Reading mutations in a minibinder against an Fe2OG dioxygenase domain

The target is an Fe2OG dioxygenase domain-containing protein from Pseudomonadota, or possibly one domain of it: MAAGALKYRDPKKIAKIGRKVTEHLNSNPAVQWLESPHAQLYVCQNFLSDKDCDFLIDKINDNARPSTLYEGTEQEGYRTSFSCDVDPHDPEIQRINAAIADLLGIPLEYSEIIQGQRYEVGQEFKQHHDYFFVEQPYWMDEARNGGQRTWTAMAYLNVPEEGGATAFPTLDYAVEPRRGMLLIWNNMLPDGKPNINTLHAGTPVIKGTKYIITKWFRVNPWGKGPAAT

The starting binder has 79 residues: KAPKDMTIPELKAKEDEQEAQGVEYLRQMRILQKQTKENGGDPVLKRAFETVRQKMMKLTAEYDEVEDERDRQEEALKQ

Co-folded model of the target and the binder:
Amino acid sequence: MAAGALKYRDPKKIAKIGRKVTEHLNSNPAVQWLESPHAQLYVCQNFLSDKDCDFLIDKINDNARPSTLYEGTEQEGYRTSFSCDVDPHDPEIQRINAAIADLLGIPLEYSEIIQGQRYEVGQEFKQHHDYFFVEQPYWMDEARNGGQRTWTAMAYLNVPEEGGATAFPTLDYAVEPRRGMLLIWNNMLPDGKPNINTLHAGTPVIKGTKYIITKWFRVNPWGKGPAAT
Amino acid sequence: KAPKDMTIPELKAKEDEQEAQGVEYLRQMRILQKQTKENGGDPVLKRAFETVRQKMMKLTAEYDEVEDERDRQEEALKQ
Repeated sequence: MAAGALKYRDPKKIAKIGRKVTEHLNSNPAVQWLESPHAQLYVCQNFLSDKDCDFLIDKINDNARPSTLYEGTEQEGYRTSFSCDVDPHDPEIQRINAAIADLLGIPLEYSEIIQGQRYEVGQEFKQHHDYFFVEQPYWMDEARNGGQRTWTAMAYLNVPEEGGATAFPTLDYAVEPRRGMLLIWNNMLPDGKPNINTLHAGTPVIKGTKYIITKWFRVNPWGKGPAAT
Repeated sequence: KAPKDMTIPELKAKEDEQEAQGVEYLRQMRILQKQTKENGGDPVLKRAFETVRQKMMKLTAEYDEVEDERDRQEEALKQ
């Protein structure tokens, strides 16, 4: 039927979402803006309880498998973590999903399933952007199922003994893990186009283990997400 | 003809043309990607893929110009 390419980038809608989420986050005293002229980053301390963190760590340990990347070229070692989809039908996961969506002010149907990740000593995720590149073949698939990634919410479930920061090299900034902290950023510029300054990396874990969850939001409803029932 | 010299109907027609071309480039790239995997990473196929990818990048930039101008003209009509 109708294939989509350039229309599904939808920068006008993305810009409107960006303004609404920004206003929503700015109105919440629990959310701290990490000041930057080049990208929108926020943290919410103690977003997940210790009990939530332990629960999610158990889910990741039970289900995680070696991570894969979208590319289709040989880039061994680019993402060396273990990952899994966190079951969206679990009542506690449903509560966590709703809490993240409510914090950003985005309806839950616009979100992907939470991805859990475990990084062991020496594991990392090299520099990347979360948004999609529309000149890649995979865009045919993503364009019609959710479209572009707008906002990212990442929660740290623990603090490794050493290493495992989230570095934004273009911003010359790194976020250190804090148990239960939610890190939020806008992958888009105010005009709704990709922000290259959101380039980021999970730096290598030097000692211990790092556990995180990530929730990606799309410009359009995501058909396999936590609201699909 | 530059986007600023087009009418709104002309800009919409251009966007539809560009959309169809974009879909075609993505289909071509998918085919070439599959063929490259099936042929051991053949460098001729890799170069063909990159050629289409470059055309898609150029098309995307051109579409942005057309869409931005149409948005500008439509917003001006609301004033």

The site includes the target's N-terminal loop, M1 to A5, and the helix after it, bearing L6, K7, R9 and K12. It also takes in the V134 to P137 loop, helical W139 to D141, and K193. The binder meets it with two helices. Every structure and every effect on binding described here comes from computation, not experiment. Each mutant is made from the baseline, the best design up to that point.

What happens with E19K and L26Y, both on the binder's first helix? E19 hydrogen-bonds to the target backbone at A5, L6 and K7, while L26 rests against A5 and M140. The mutant ranks far worse, and the model cannot place it with confidence. Lysine cannot accept hydrogen bonds as a carboxylate does, and tyrosine may be too bulky, but either could be responsible.

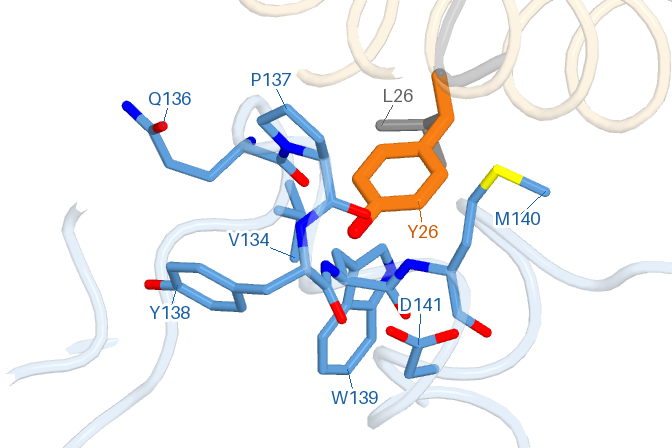
L26Y is laid onto the earlier pose near target P137, W139 and M140, with the old side chain gray, the new one orange and target residues blue. In every panel, a dashed line is a polar contact in that particular model; a bond that most other predictions lack is treated as absent in the text.

How about E19Y, V23T and Y63R? Besides the backbone bonds of E19, these involve V23, which lies against target A3 and G4, and second-helix Y63, which covers L6. This mutant is much less likely to bind, by the model, and no reliable pose emerges. Both mutants so far remove the carboxylate at 19, which makes it a suspect, though neither isolates it.

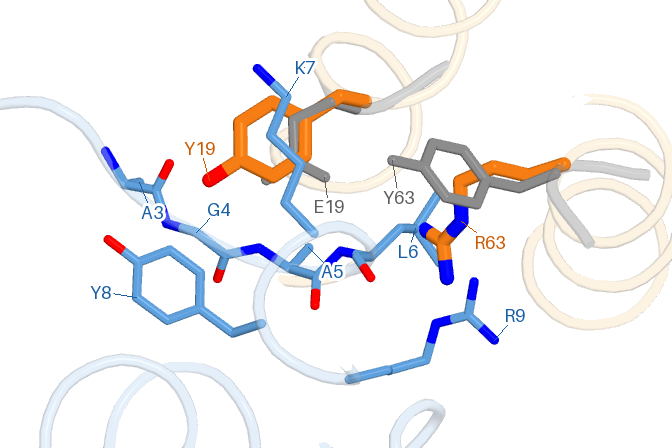
E19Y and Y63R are laid onto the earlier pose beside target A3 through R9.

What do G22W and M57R do? Binder G22 only grazes target A5, and M57 leans on E135. The modelled interface deteriorates sharply. W22 reaches A5, L6, V134 and W139, and R57 forms a salt bridge with E135, but binder E19 loses its packing on A5 and K7. The large ring may displace its neighbors, so new contacts come at the expense of old ones.

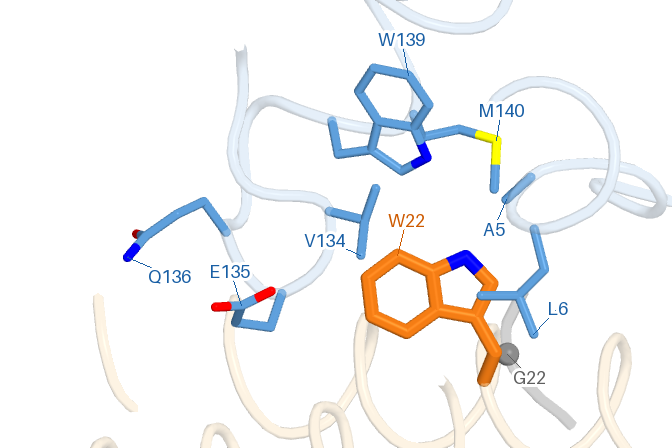
G22W is shown with target A5, L6, V134 and W139.

Now take E19D with V23N. How does the binder fare with these in place of the backbone-bonding glutamate and the valine against target A3 and G4? It ranks better and becomes the baseline. D19 keeps the bonds to A5, L6 and K7 and adds G4, while N23 bonds to the A5 backbone. Farther along, binder Q33 and K37 engage target E71. The start of a helix exposes unpaired backbone NH groups, and short polar side chains probably cap them well here, though the two mutations share the credit.

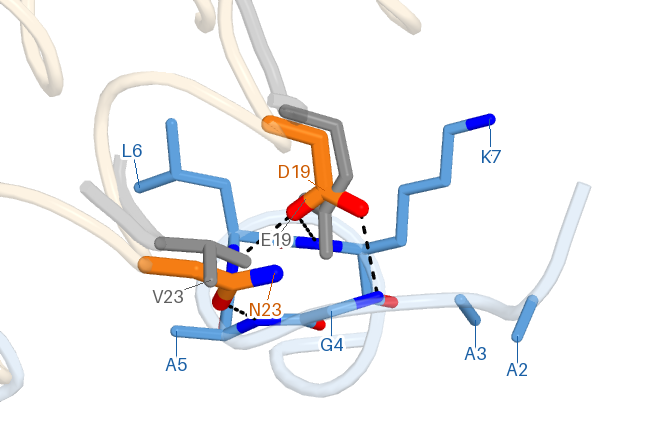
E19D and V23N are shown with target A2 through K7.

What about L59I and D68E on the second helix? L59 sits against target L6, and D68 pairs with K193. The ranking is essentially unchanged, so the baseline stays. I59 only brushes L6, and E68 finds no lasting partner. Apparently neither original contact carries much weight.

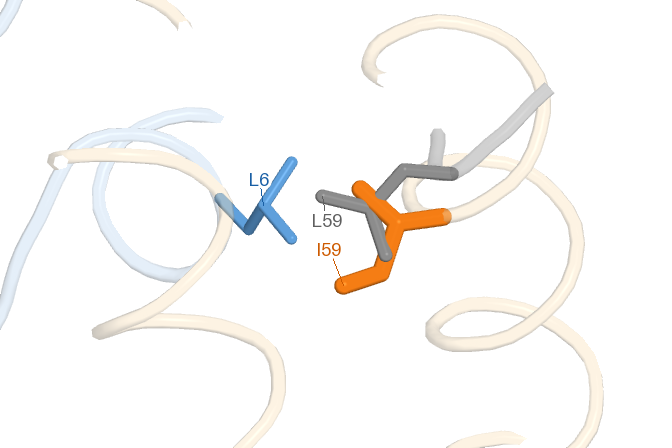
L59I is shown with target L6.

Suppose D19T is made alone, replacing the aspartate that bonds to the target backbone from G4 to K7. What follows? The mutation is computed to be strongly unfavorable. T19 still lies against G4 and K7, but the hydrogen bonds are gone. A neutral hydroxyl seems a poor substitute for a charged group whose oxygens can accept bonds from several directions.

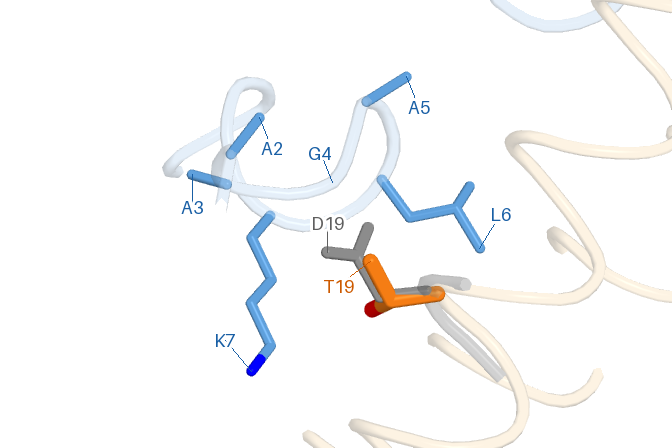
D19T is shown with target A2 through K7.

Where do N23I, T60I and Y63R lead? N23 bonds to the target's A5 backbone, and T60 and Y63 both contact L6. The mutant ranks worse. I23 touches M1 and A5 but cannot hydrogen-bond, I60 extends to V134 and E135, and R63 puts a positive charge near target R9. Binder D19 also loses its bonds to G4 and A5, and D16 its salt bridge with K7. A weakened cap and charge repulsion are both plausible causes.

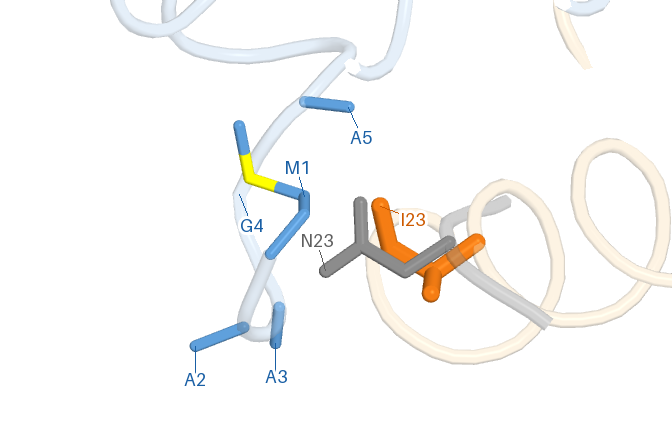
N23I is shown with target M1 through A5.

Next come D19E, K37R and M57F. D19 caps the target helix, K37 pairs with target E71, and M57 rests on E135. What is the net effect? The modelled interface deteriorates. E19 still bonds to the backbone from G4 to K7, but R37 has no stable partner, F57 hardly reaches E135, and binder D16 and D68 lose their salt bridges. The longer acid may shift the binder, although the other mutations could contribute.

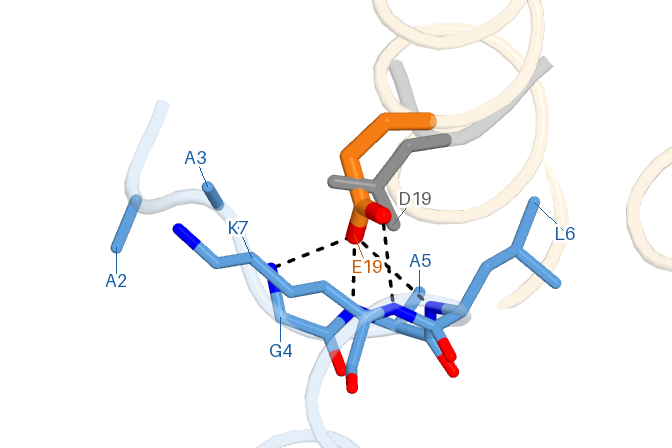
D19E is shown with target A2 through K7.

What of L11S, R30K and M57L? Binder L11 makes no sustained contact with the target. R30 bonds to the P137 backbone, lies against M140 and pairs with D141, while M57 touches E135. The combination is computed to be favorable, and all three mutations enter the baseline. K30 rests on P137 and keeps the D141 salt bridge, L57 still meets E135, and S11 stays clear of the target. These contacts do not explain the gain, and no single mutation can claim it.

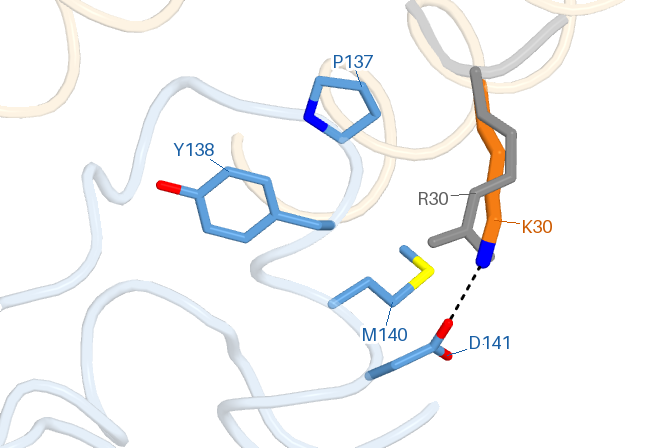
R30K is shown with target P137, M140 and D141.

And N23T by itself, where the asparagine hydrogen-bonds to the backbone of target A5? The mutant is more likely to bind, by the model, and becomes the baseline. T23 makes the same bond, so the contacts alone do not account for the improvement. Perhaps the more compact threonine holds its polar group in place at less cost. This also suggests that T23 was not the trouble in the earlier mutant containing E19Y.

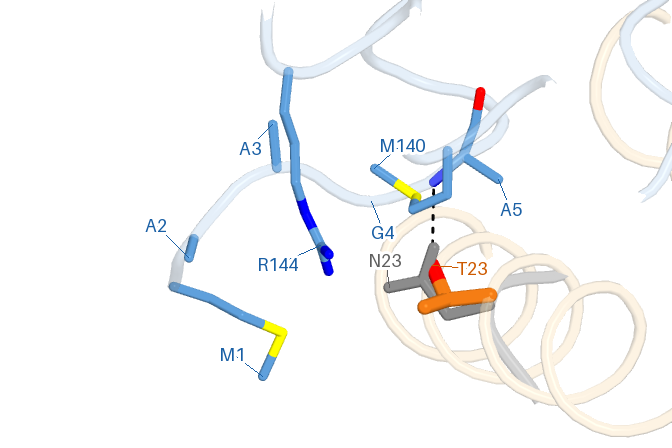
N23T is shown with target M1 through A5, M140 and R144.

What does D68Q do, given that binder D68 now only skims target K193? The ranking holds about level, and the mutation is not kept. Q68 has no steady partner, while binder K37 pairs with target E71. As with D68E, position 68 looks peripheral.

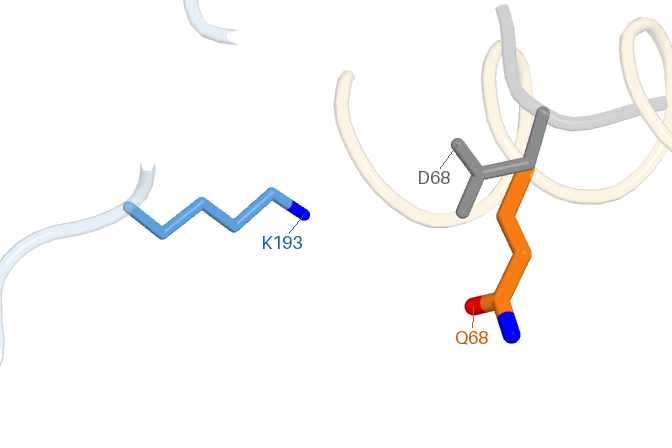
D68Q is shown with target K193.

Consider D19S with T23D, which moves the acid one turn along the helix. D19 bonds to the target backbone from G4 to K7, and T23 to that of A5. How does the swap rank? Far worse. D23 keeps the A5 bond and gains a salt bridge with target R144, but S19 bonds only to G4, and binder L26 slips off A5 and E135. An acid at 23 apparently cannot make up for losing the one at 19.

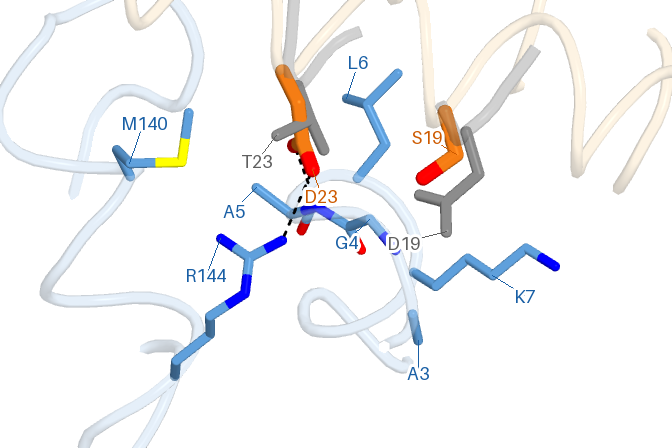
D19S and T23D are shown with target A3 through K7, M140 and R144.

What happens when T60I is made alone, at the threonine resting on target L6? The modelled interface is about as good as before, and the baseline stays. I60 makes only glancing contact with L6, R9, V134 and E135. In hindsight, N23I or Y63R more probably caused the earlier triple mutant's decline.

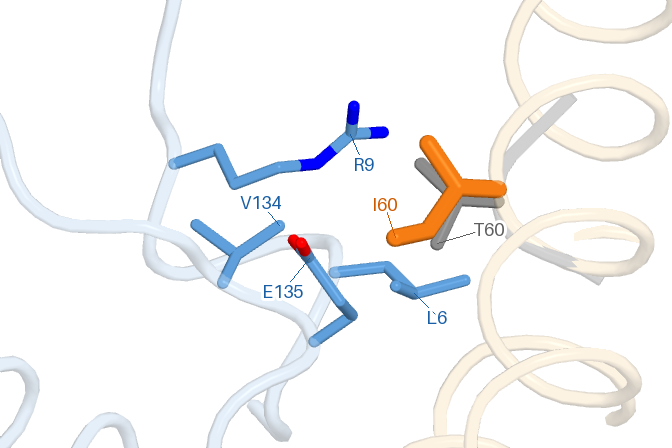
T60I is shown with target L6, R9, V134 and E135.

And D19E alone, which keeps the charge of the residue capping target G4 to K7 but adds a methylene? It is computed to be highly unfavorable. E19 bonds to A5, L6 and K7 but misses G4. Binder T23 loses its bond to A5, and L26 comes away from A5 and E135. Length evidently matters as well as charge: glutamate reaches the backbone, but probably by pushing the neighboring helix turns out of place.

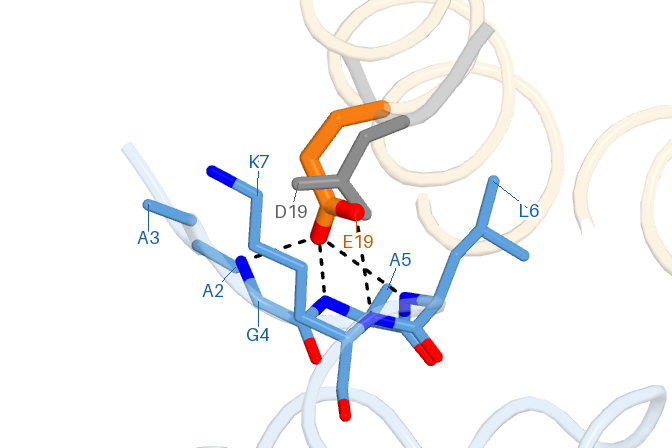
D19E is shown with target A2 through K7.

How do D16Q, Q18D and E67D fare together? Binder D16 forms a salt bridge with target K7, whereas Q18 and E67 only graze L6 and K12, respectively. The mutant ranks far worse. Q16 and D67 have no lasting contacts, and D18 remains at the fringe of L6. The lost salt bridge is the most visible explanation, though the two new aspartates might also destabilize their helices.

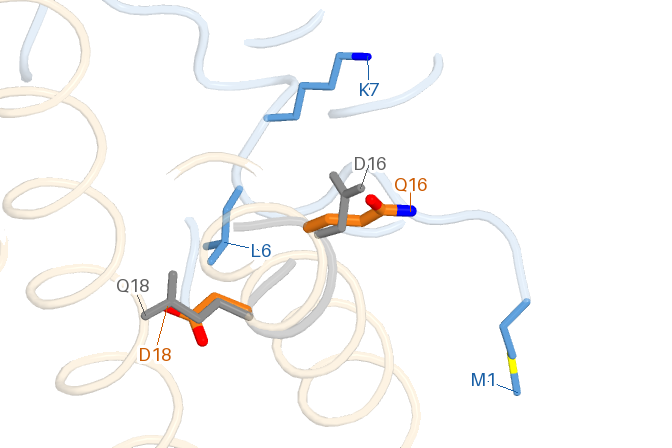
D16Q and Q18D are shown with target M1, L6 and K7.

What about K30N, at the lysine that lies on target P137 and pairs with D141? By the model, binding is about as likely as before, so K30 stays. N30 gives up the salt bridge but hydrogen-bonds to the P137 backbone, and binder Q33 also settles against P137. One polar interaction seems to stand in for another.

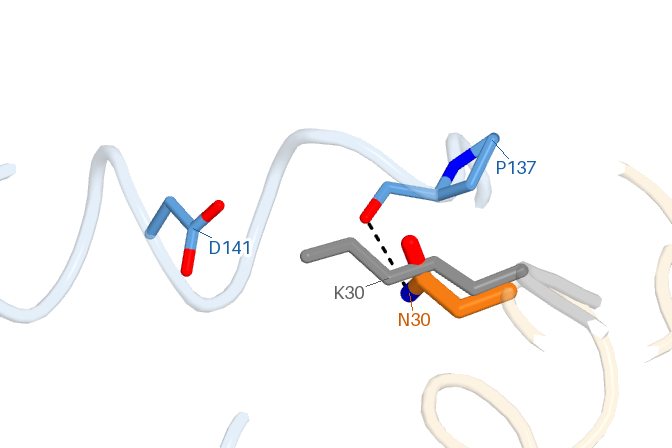
K30N is shown with target P137 and D141.

What comes of T60M, putting a long, flexible side chain where threonine meets target L6? The mutation is computed to be roughly neutral and is not carried forward. M60 packs against V134 and E135 instead, and binder M56 also reaches V134. Position 60 appears to have room for different side chains without rewarding the larger ones tried.

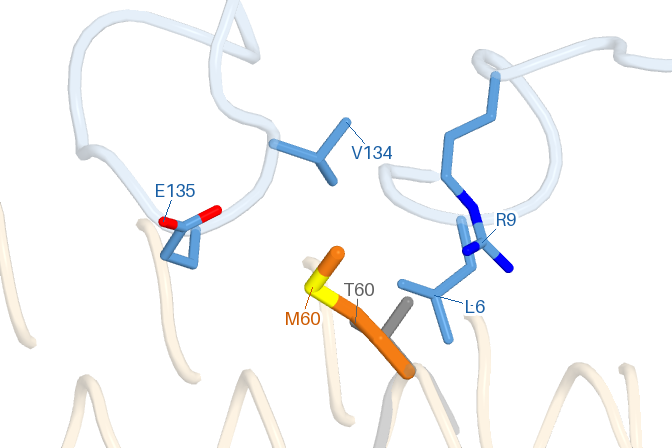
T60M is shown with target L6, R9, V134 and E135.

Take D19V, L26P and D71A. D19 caps the target helix, L26 nestles among A5, E135, W139 and M140, and binder D71 pairs with K12. What is the result? The modelled interface deteriorates severely. V19 merely touches K7, P26 retains only M140, and A71 has no steady contact. Binder D16 and T23 lose their polar links too. Valine cannot cap the backbone, and proline tends to disrupt a helix, so several causes are likely.

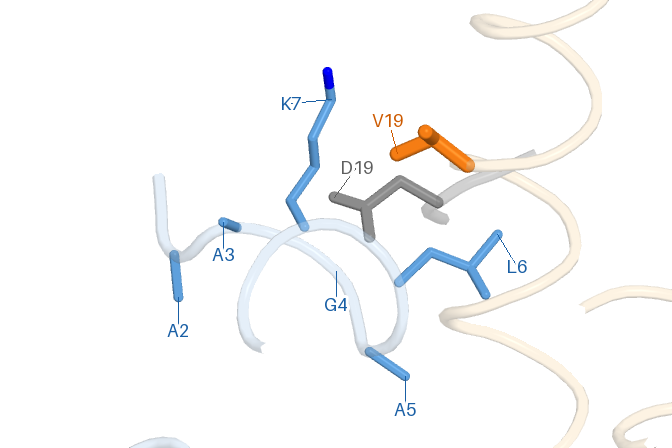
D19V is shown with target A2 through K7.

The best design overall ranks far better than the start and has a confidently predicted interface. It carries L11S, E19D, V23T, R30K and M57L: KAPKDMTIPESKAKEDEQDAQGTEYLRQMKILQKQTKENGGDPVLKRAFETVRQKMLKLTAEYDEVEDERDRQEEALKQ

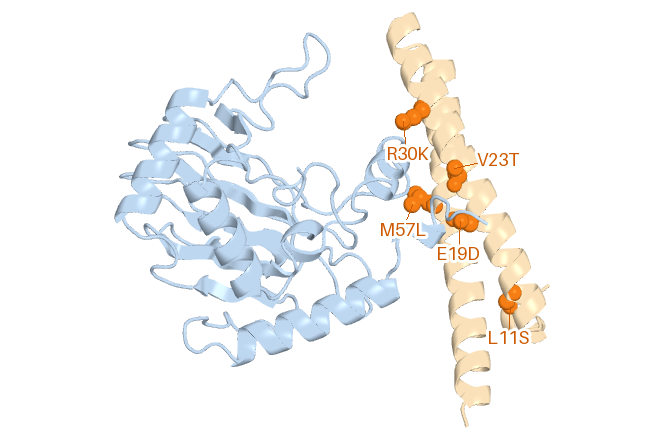
The whole final complex is shown with the target pale blue, the binder pale orange and the side chains that differ from the start as orange spheres.

So what does this target want from a binder? Above all, the predictions favor aspartate at binder position 19, capping the target backbone from G4 to K7. Threonine or glutamate alone is costly there, and every combination that removes the acid ranks far worse. Position 23 is best served by a small, neutral hydrogen-bonding residue facing A5, with threonine ahead of asparagine. An acid at 16 to meet K7 and leucine at 26 against A5, W139 and M140 look worth keeping, although neither was changed alone.

On the binder's second helix, M56, L59, T60 and Y63 surround target L6, while R53 and L57 meet E135, and the acids D64 and D71 face R9, K193 and K12. The model tolerates lysine or asparagine at 30, and the substitutions tried at 59, 60 and 68 make little difference. On the weaker evidence of combined mutations, the predictions argue against bulky rings at 22 and 26, proline at 26, and a positive charge at 63 beside target R9. They favor a precise fit to the target's exposed backbone over added bulk.